# A nanobody against ribosomal protein L17

The surface this nanobody covers is a patch of helices and adjoining loops, where charged side chains lie among aromatic ones. It belongs to 50S ribosomal protein L17 from an unclassified Candidatus Omnitrophota bacterium.

Target sequence: MRHQKIKGKLGCATAQRKALIRSLVRGLIINRKVKLTLARAKQTKRVIDKLIDLAQNDEVKAQRLAFRLLQDRKIVYTLFREIAPKKIHSRLTHLPPRRGDGAKMAVLEL

Starting nanobody: QVQLQESGGGLVQPGGSLRLSCAASGTNAGLLNMGWYRQAPGKERELVASISSFDRTNYAESVEGRFTISRDNVKNTLYLQMNSLKPEDTAMYYCRDEVGESWGQGTQVTVSS

Backbone model:
Amino acid sequence: MRHQKIKGKLGCATAQRKALIRSLVRGLIINRKVKLTLARAKQTKRVIDKLIDLAQNDEVKAQRLAFRLLQDRKIVYTLFREIAPKKIHSRLTHLPPRRGDGAKMAVLEL
Amino acid sequence: QVQLQESGGGLVQPGGSLRLSCAASGTNAGLLNMGWYRQAPGKERELVASISSFDRTNYAESVEGRFTISRDNVKNTLYLQMNSLKPEDTAMYYCRDEVGESWGQGTQVTVSS
């Protein structure tokens, strides 16, 4: 009997990861600061810094690309009007390991 | 999902003024790049004014100096102040969300004696 690879579940895991990163980036834009594991901070930093670069361009194409990722018009507005004009990438600061499991932690700031 | 509703149109004498409003509603209704368009009977819809997310404005040559586009980000409302109105400004006026590519239903402006 041929057993199919669980392609749908792999796609769901990828979609779940994209949704998590989207949520972290949204939170960073809203709150300007987020505390998370170092691994997640690095992932989030790559995305937000690229969005900041994209948002230097006031053309509709740039806004449509940012909207596809962020899927929230108020957050896109904040990115383009409040964050990107500073022309500064996010800052990543290491924190002491988390109590309990010792996970490496960081703060990511705009 | 953004819904746009224009208002403020009406009948006005030449030389008069009107202020159009476009209210954005629905989930995540923040304003981004927006535009005002108009369409006279038998003509194609044309851009009248646009405003970017950085508040950069552009105007059609035929309205520059007479019309002013603006917005209120607290109310999520786009405005078009129309001064020194002429009969050729008679048209149905539409707002457009340029990012989501959606239109309002329009408001009629008629400039006549």
């Amino acid at each position: 009997m041929r057993h199919q690879k669980i392609k749908g579940k792999l796609g769901c895991a990828t979609a779940q990861r994209k949704a998590l990163i989207r949520s972290l980036v949204r939170g960073l834009i809203i709150n300007r600061k987020v505390k998370l594991t170092l691994a997640r901070a690095k992932q989030t930093k790559r995305v937000i810094d690229k969005l900041i670069d994209l948002a230097q361009n006031d053309e509709v194409k740039a806004q449509r690309l940012a909207f596809r990722l962020l899927q929230d018009r108020k957050i896109v507005y904040t990115l383009f009007r409040e964050i990107a004009p500073k022309k500064i990438h996010s800052r990543l600061t290491h924190l002491p390991p988390r109590r309990g499991d010792g996970a490496k932690m960081a703060v990511l700031e705009l | 999902q953004v819904q746009l509703q224009e208002s403020g149109g009406g009948l006005v004498q030449p030389g008069g003024s009107l202020r159009l409003s476009c209210a954005a509603s629905g989930t995540n209704a923040g304003l981004l790049n927006m535009g005002w368009y108009r369409q006279a009977p038998g003509k194609e819809r044309e851009l009248v004014a646009s405003i970017s997310s950085f508040d950069r404005t552009n105007y059609a040559e035929s309205v520059e100096g007479r019309f002013t586009i603006s917005r209120d980000n607290v109310k999520n409302t786009l405005y078009l102040q129309m001064n020194s109105l002429k009969p050729e400004d008679t048209a149905m006026y539409y707002c457009r969300d340029e990012v989501g590519e959606s239109w309002g239903q329009g408001t009629q402006v008629t400039v006549s004696s």

Numbering runs sequentially along each chain and follows no antibody scheme. Every structure and outcome here is a model's prediction, and none has been measured. Each candidate is built on the incumbent, the best design so far, and judged against it.

## The binder's CDR3 and CDR1 loops

The first candidate puts aspartate in place of Glu101 in CDR3. The starting design cannot be placed reliably on the target, so this glutamate has no dependable contacts. The candidate ranks about level, its placement is still uncertain, and the swap is dropped.

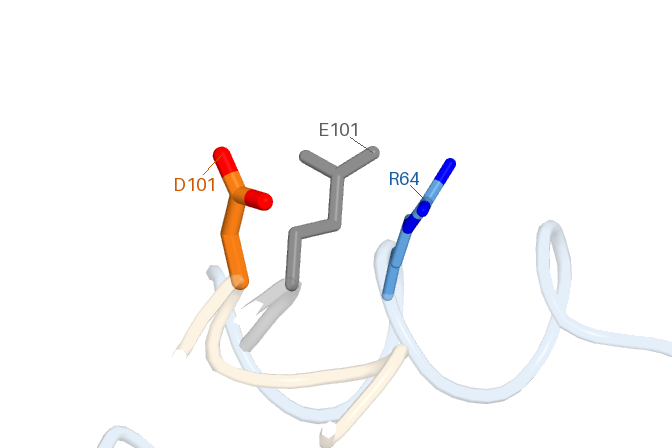
Aspartate in place of Glu101 near target Arg64, with the old side chain gray, the new one orange and the target blue. Here and below, any dashes link polar atoms that lie close in one sampled model; the text goes by what most predictions agree on, which may be fewer bonds.

Next comes serine in place of Asn28 in CDR1, whose partners are likewise unknown. The ranking hardly moves. There is still no trustworthy interface to interpret, and the starting design stays.

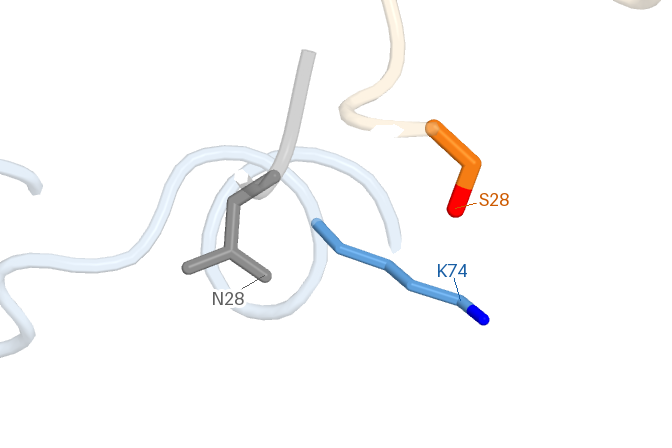
Serine in place of Asn28 near target Lys74, with the old binder superimposed on the new pose.

Valine in place of Gly30 changes another CDR1 residue without established contacts. This candidate outperforms the start in silico and becomes the incumbent. Val30 rests against target Arg73, Lys74 and Tyr77, with a backbone hydrogen bond to that arginine. It plausibly supplies a nonpolar foothold while restricting a flexible loop.

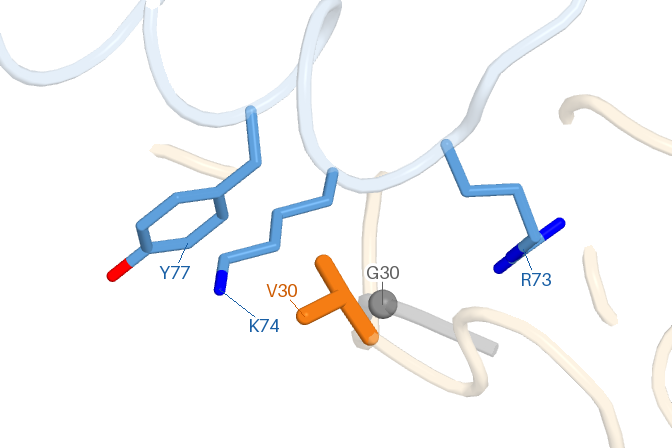
Valine in place of Gly30, with target Arg73, Lys74 and Tyr77.

## The target's helical face

In CDR2, isoleucine goes in place of Ser53, which hydrogen-bonds to target Gln63 and, through its backbone, to target Arg81. The candidate ranks far higher and is carried forward. Ile53 keeps the backbone bond and nestles among target Gln63, Tyr77, Phe80 and Arg81. Burying a hydrophobic side chain there seems to outweigh the losses, which include binder Asn33's bond to the backbone of target Asp58.

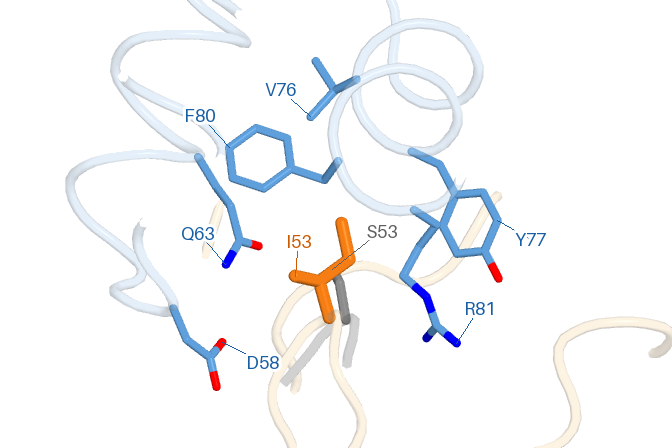
Isoleucine in place of Ser53, with target Gln63, Tyr77, Phe80 and Arg81.

Phenylalanine in place of Gly100 alters a CDR3 residue that only grazes target Arg73. It ranks higher, giving a new incumbent. The ring lies against target Phe67 and Arg73, both suitable partners for an aromatic face, which probably explains the gain. Contacts also shift elsewhere: binder Asn33 regains its bond to target Asp58, while binder Val99 leaves target Phe67.

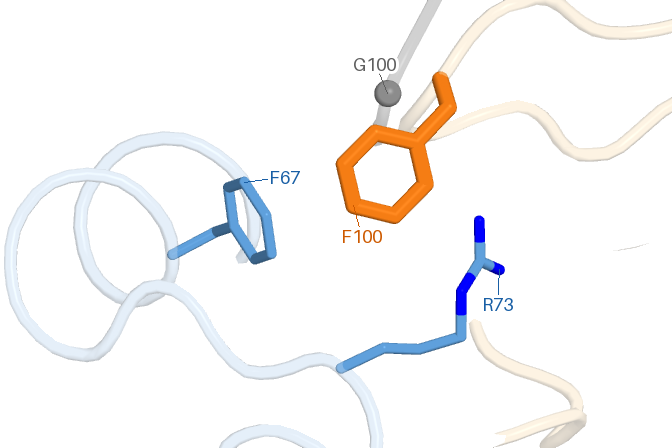
Phenylalanine in place of Gly100, with target Phe67 and Arg73.

## Around target Asp58 and Tyr77

Binder Ser52 both touches and hydrogen-bonds to target Asp58. With alanine in its place, the candidate ranks about the same and is not adopted. Alanine keeps the contact without the bond, suggesting that the hydroxyl is dispensable.

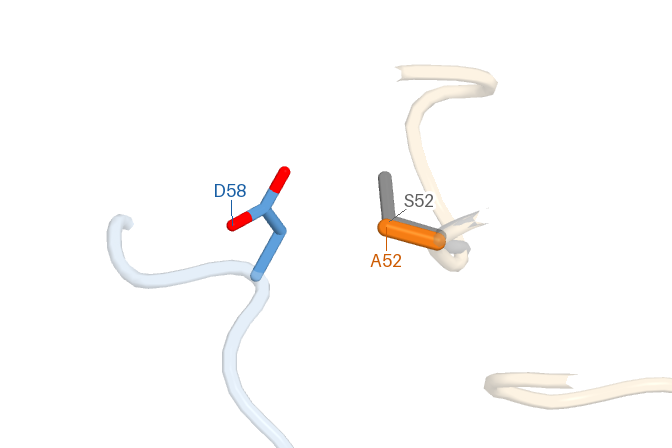
Alanine in place of Ser52, with target Asp58.

A double swap puts tyrosine in place of both Leu31 and Phe54. The leucine just brushes target Tyr77, while the phenylalanine covers target Gln56, Asn57, Asp58 and Phe80. The pair underperforms by a wide margin in silico. Tyr31 remains marginal, and Tyr54 bonds to the target backbone at Ala55 and Phe80 but gives up Gln56 and Asn57. Either swap could be responsible.

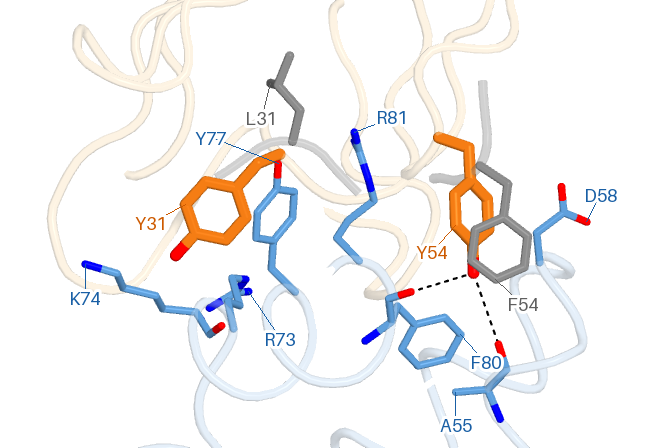
Tyrosine in place of Leu31 and Phe54, with target Ala55, Asp58, Tyr77 and Phe80.

From the same incumbent and contacts, another candidate combines valine in place of Leu31 with tyrosine in place of Phe54. It ranks lower, though less severely. Val31 skims target Tyr77, Tyr54 behaves as before, and binder Asn73 gains a hydrogen bond to target Tyr77. Alongside Tyr54, position 31 thus appears to tolerate valine better than tyrosine, although its own contacts do not show why.

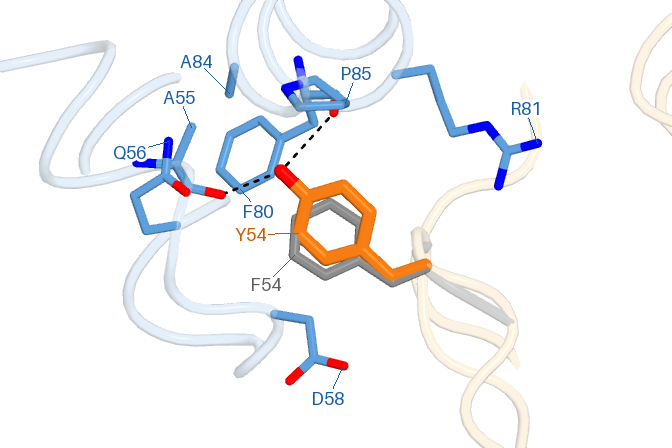
Tyrosine in place of Phe54, with target Ala55, Gln56, Asp58 and Phe80.

Arginine in place of Asn33 now accompanies isoleucine in place of Phe54. The asparagine touches target Val60 and bonds to target Gln63 and the Asp58 backbone, while the phenylalanine spans the Asp58 loop and Phe80. This candidate also ranks lower. Arg33 keeps only Val60, and Ile54 only Asp58. Lost hydrogen bonds, lost packing or both may account for the decline.

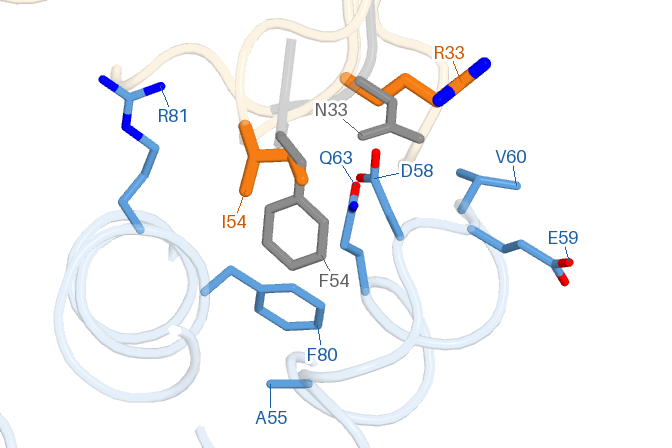
Arginine in place of Asn33 and isoleucine in place of Phe54, with target Asp58, Val60, Gln63 and Phe80.

Binder Leu32 leans on target Tyr77. Asparagine in its place underperforms in silico, so the incumbent holds. Asn32 leaves the tyrosine and scarcely reaches target Gln63, suggesting that a polar amide cannot replace leucine's fit against the ring.

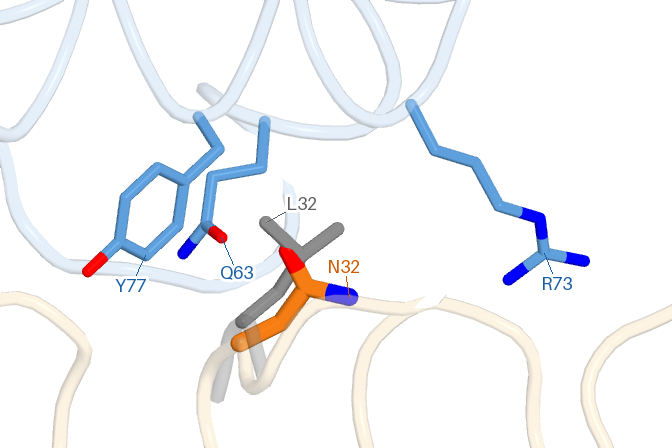
Asparagine in place of Leu32, with target Gln63, Arg73 and Tyr77.

Arginine in place of Phe54 changes only the residue spanning the target's Asp58 loop and Phe80. The result is roughly a tie, and phenylalanine stays. Arg54 bonds to the target backbone at Ala55, Gln56 and Phe80 and touches Asp58 and Pro85. These contacts may compensate for the missing ring.

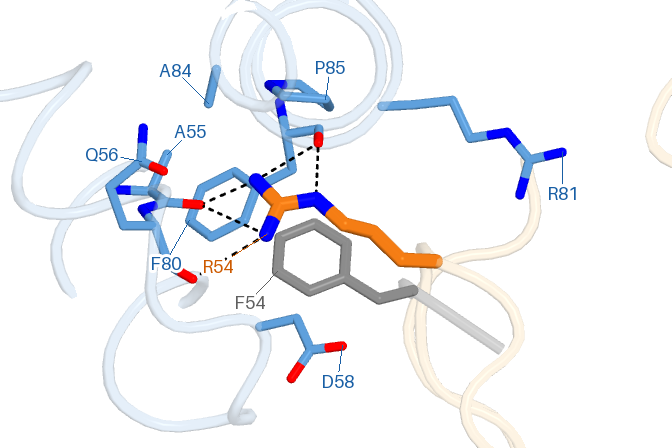
Arginine in place of Phe54, with target Ala55, Gln56, Asp58, Phe80 and Pro85.

Valine in place of Ser52 again removes the hydroxyl that bonds to target Asp58. It ranks level with the incumbent, which is retained. Like alanine, valine still touches the aspartate, so this position apparently accepts several compact side chains.

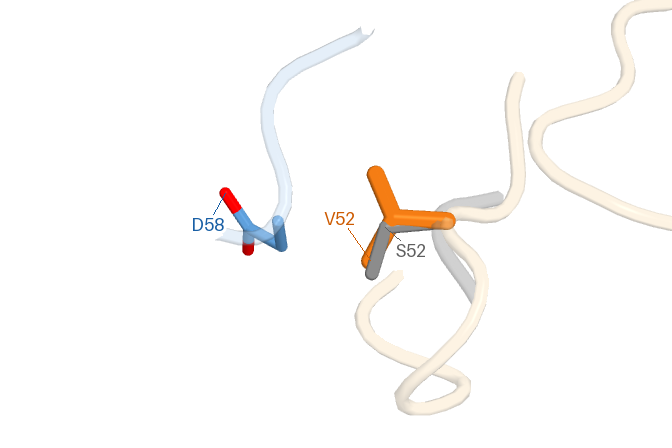
Valine in place of Ser52, with target Asp58.

Isoleucine next goes in place of both Leu31 and Leu32, which meet target Tyr77 faintly and closely, respectively. The candidate ranks lower. Ile31 stays peripheral, Ile32 moves to target Gln63 and Val76, and binder Asn33 loses hydrogen bonds. As with Asn32, leaving Tyr77 may be costly, but the paired swaps prevent a firm attribution.

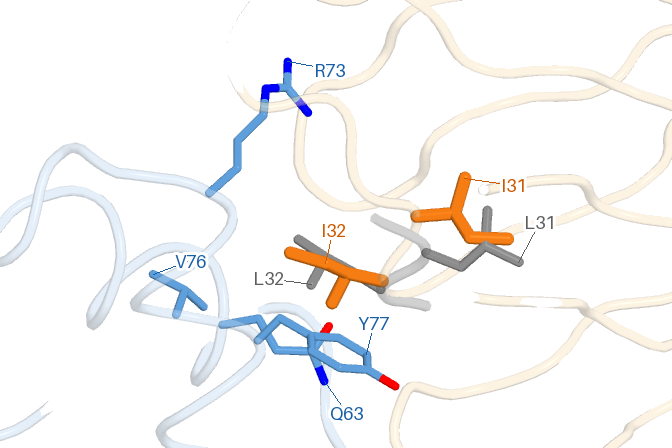
Isoleucine in place of Leu31 and Leu32, with target Gln63, Val76 and Tyr77.

Binder Ile53 sits among target Asp58, Gln63, Tyr77, Phe80 and Arg81. With tyrosine in its place, the design ranks far lower. Tyr53 retains only Phe80 and Arg81, and binder Val30, Asn33 and Ser52 lose contacts too. The long ring is probably too bulky for the space isoleucine fills.

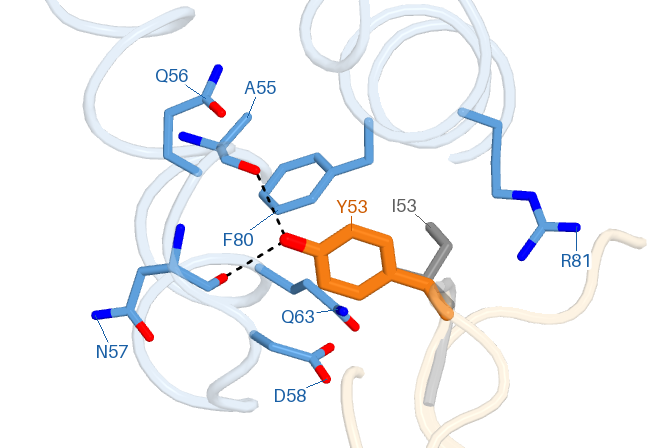
Tyrosine in place of Ile53, with target Asp58, Gln63, Phe80 and Arg81.

## The target's loops at Asp72 and Asp58

Lysine goes in place of Asn28, which now hydrogen-bonds to target Asp72 and touches target Lys74. The ranking is essentially unchanged, and asparagine stays. Lys28 contacts both and forms a salt bridge with Asp72, perhaps merely exchanging one polar interaction for another of similar worth.

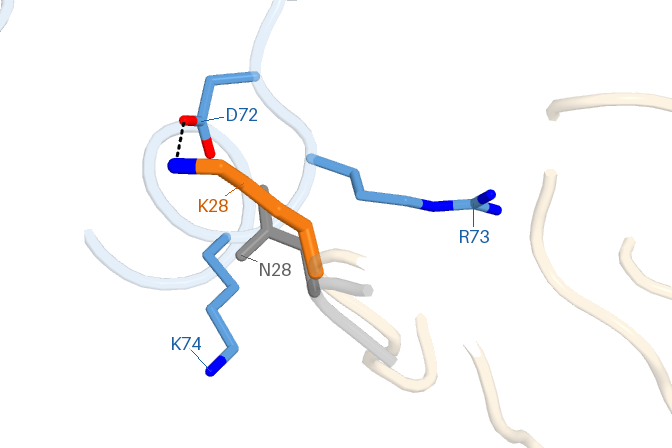
Lysine in place of Asn28, with target Asp72, Arg73 and Lys74.

Threonine in place of Ser52 comes together with tryptophan in place of Phe54. The serine bonds to target Asp58, and the phenylalanine covers target Gln56 through Asp58 and Phe80. This pair outperforms the incumbent in silico and replaces it. Thr52 preserves serine's interactions, while Trp54 covers the same loop and hydrogen-bonds to the Phe80 backbone. Combining broad packing with a hydrogen bond may help, but neither swap can be credited alone.

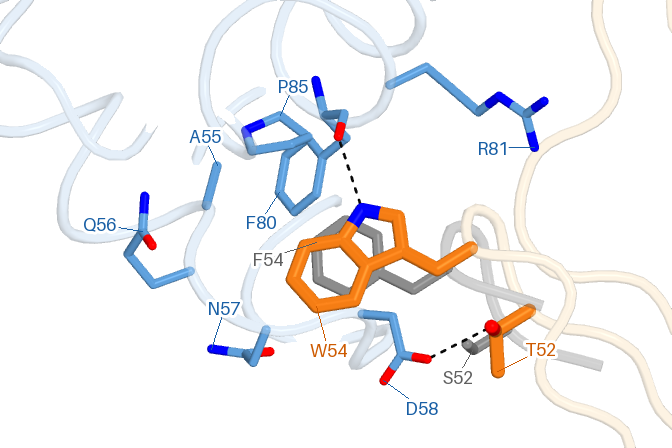
Threonine in place of Ser52 and tryptophan in place of Phe54, with target Gln56, Asn57, Asp58 and Phe80.

## The whole interface

The best design carries Val30, Thr52, Ile53, Trp54 and Phe100. It ranks far higher than the start, and its interface is predicted with confidence.

Final nanobody: QVQLQESGGGLVQPGGSLRLSCAASGTNAVLLNMGWYRQAPGKERELVASITIWDRTNYAESVEGRFTISRDNVKNTLYLQMNSLKPEDTAMYYCRDEVFESWGQGTQVTVSS

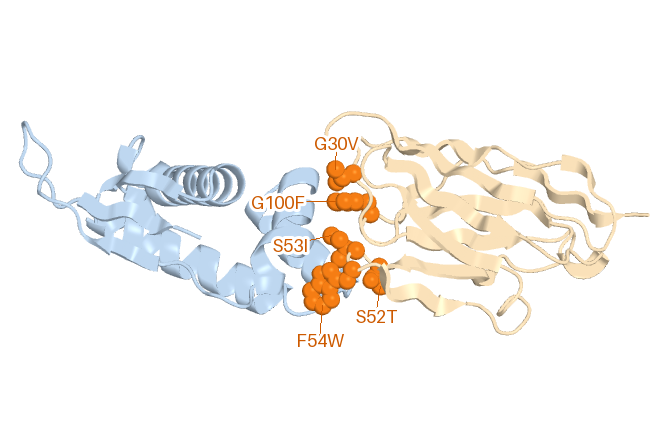
The final complex, with the target pale blue, the binder pale orange and side chains that differ from the start as orange spheres.

The predictions favor hydrophobic binder side chains on the target's aromatic residues: valine at 30 and leucine at 32 against Tyr77, isoleucine at 53 beside Tyr77 and Phe80, and phenylalanine at 100 against Phe67. At the target's Asp58 loop they favor threonine at 52 paired with tryptophan at 54, although alanine or valine at 52 and arginine at 54 are tolerated singly.

Polar contacts surround this core in the model. Binder Asn33 bonds to target Asp58 and Gln63, and binder Asp55, Arg56, Asp97 and Glu101 form salt bridges with target Arg81, Asp58, Arg73 and Arg64, respectively, though their individual worth is unknown.

The predictions disfavor serine or tyrosine at binder position 53 and asparagine at 32. With less certainty, since these swaps come in pairs, they also caution against replacing Leu31 or Asn33, against isoleucine at 32, and against tyrosine or isoleucine at 54.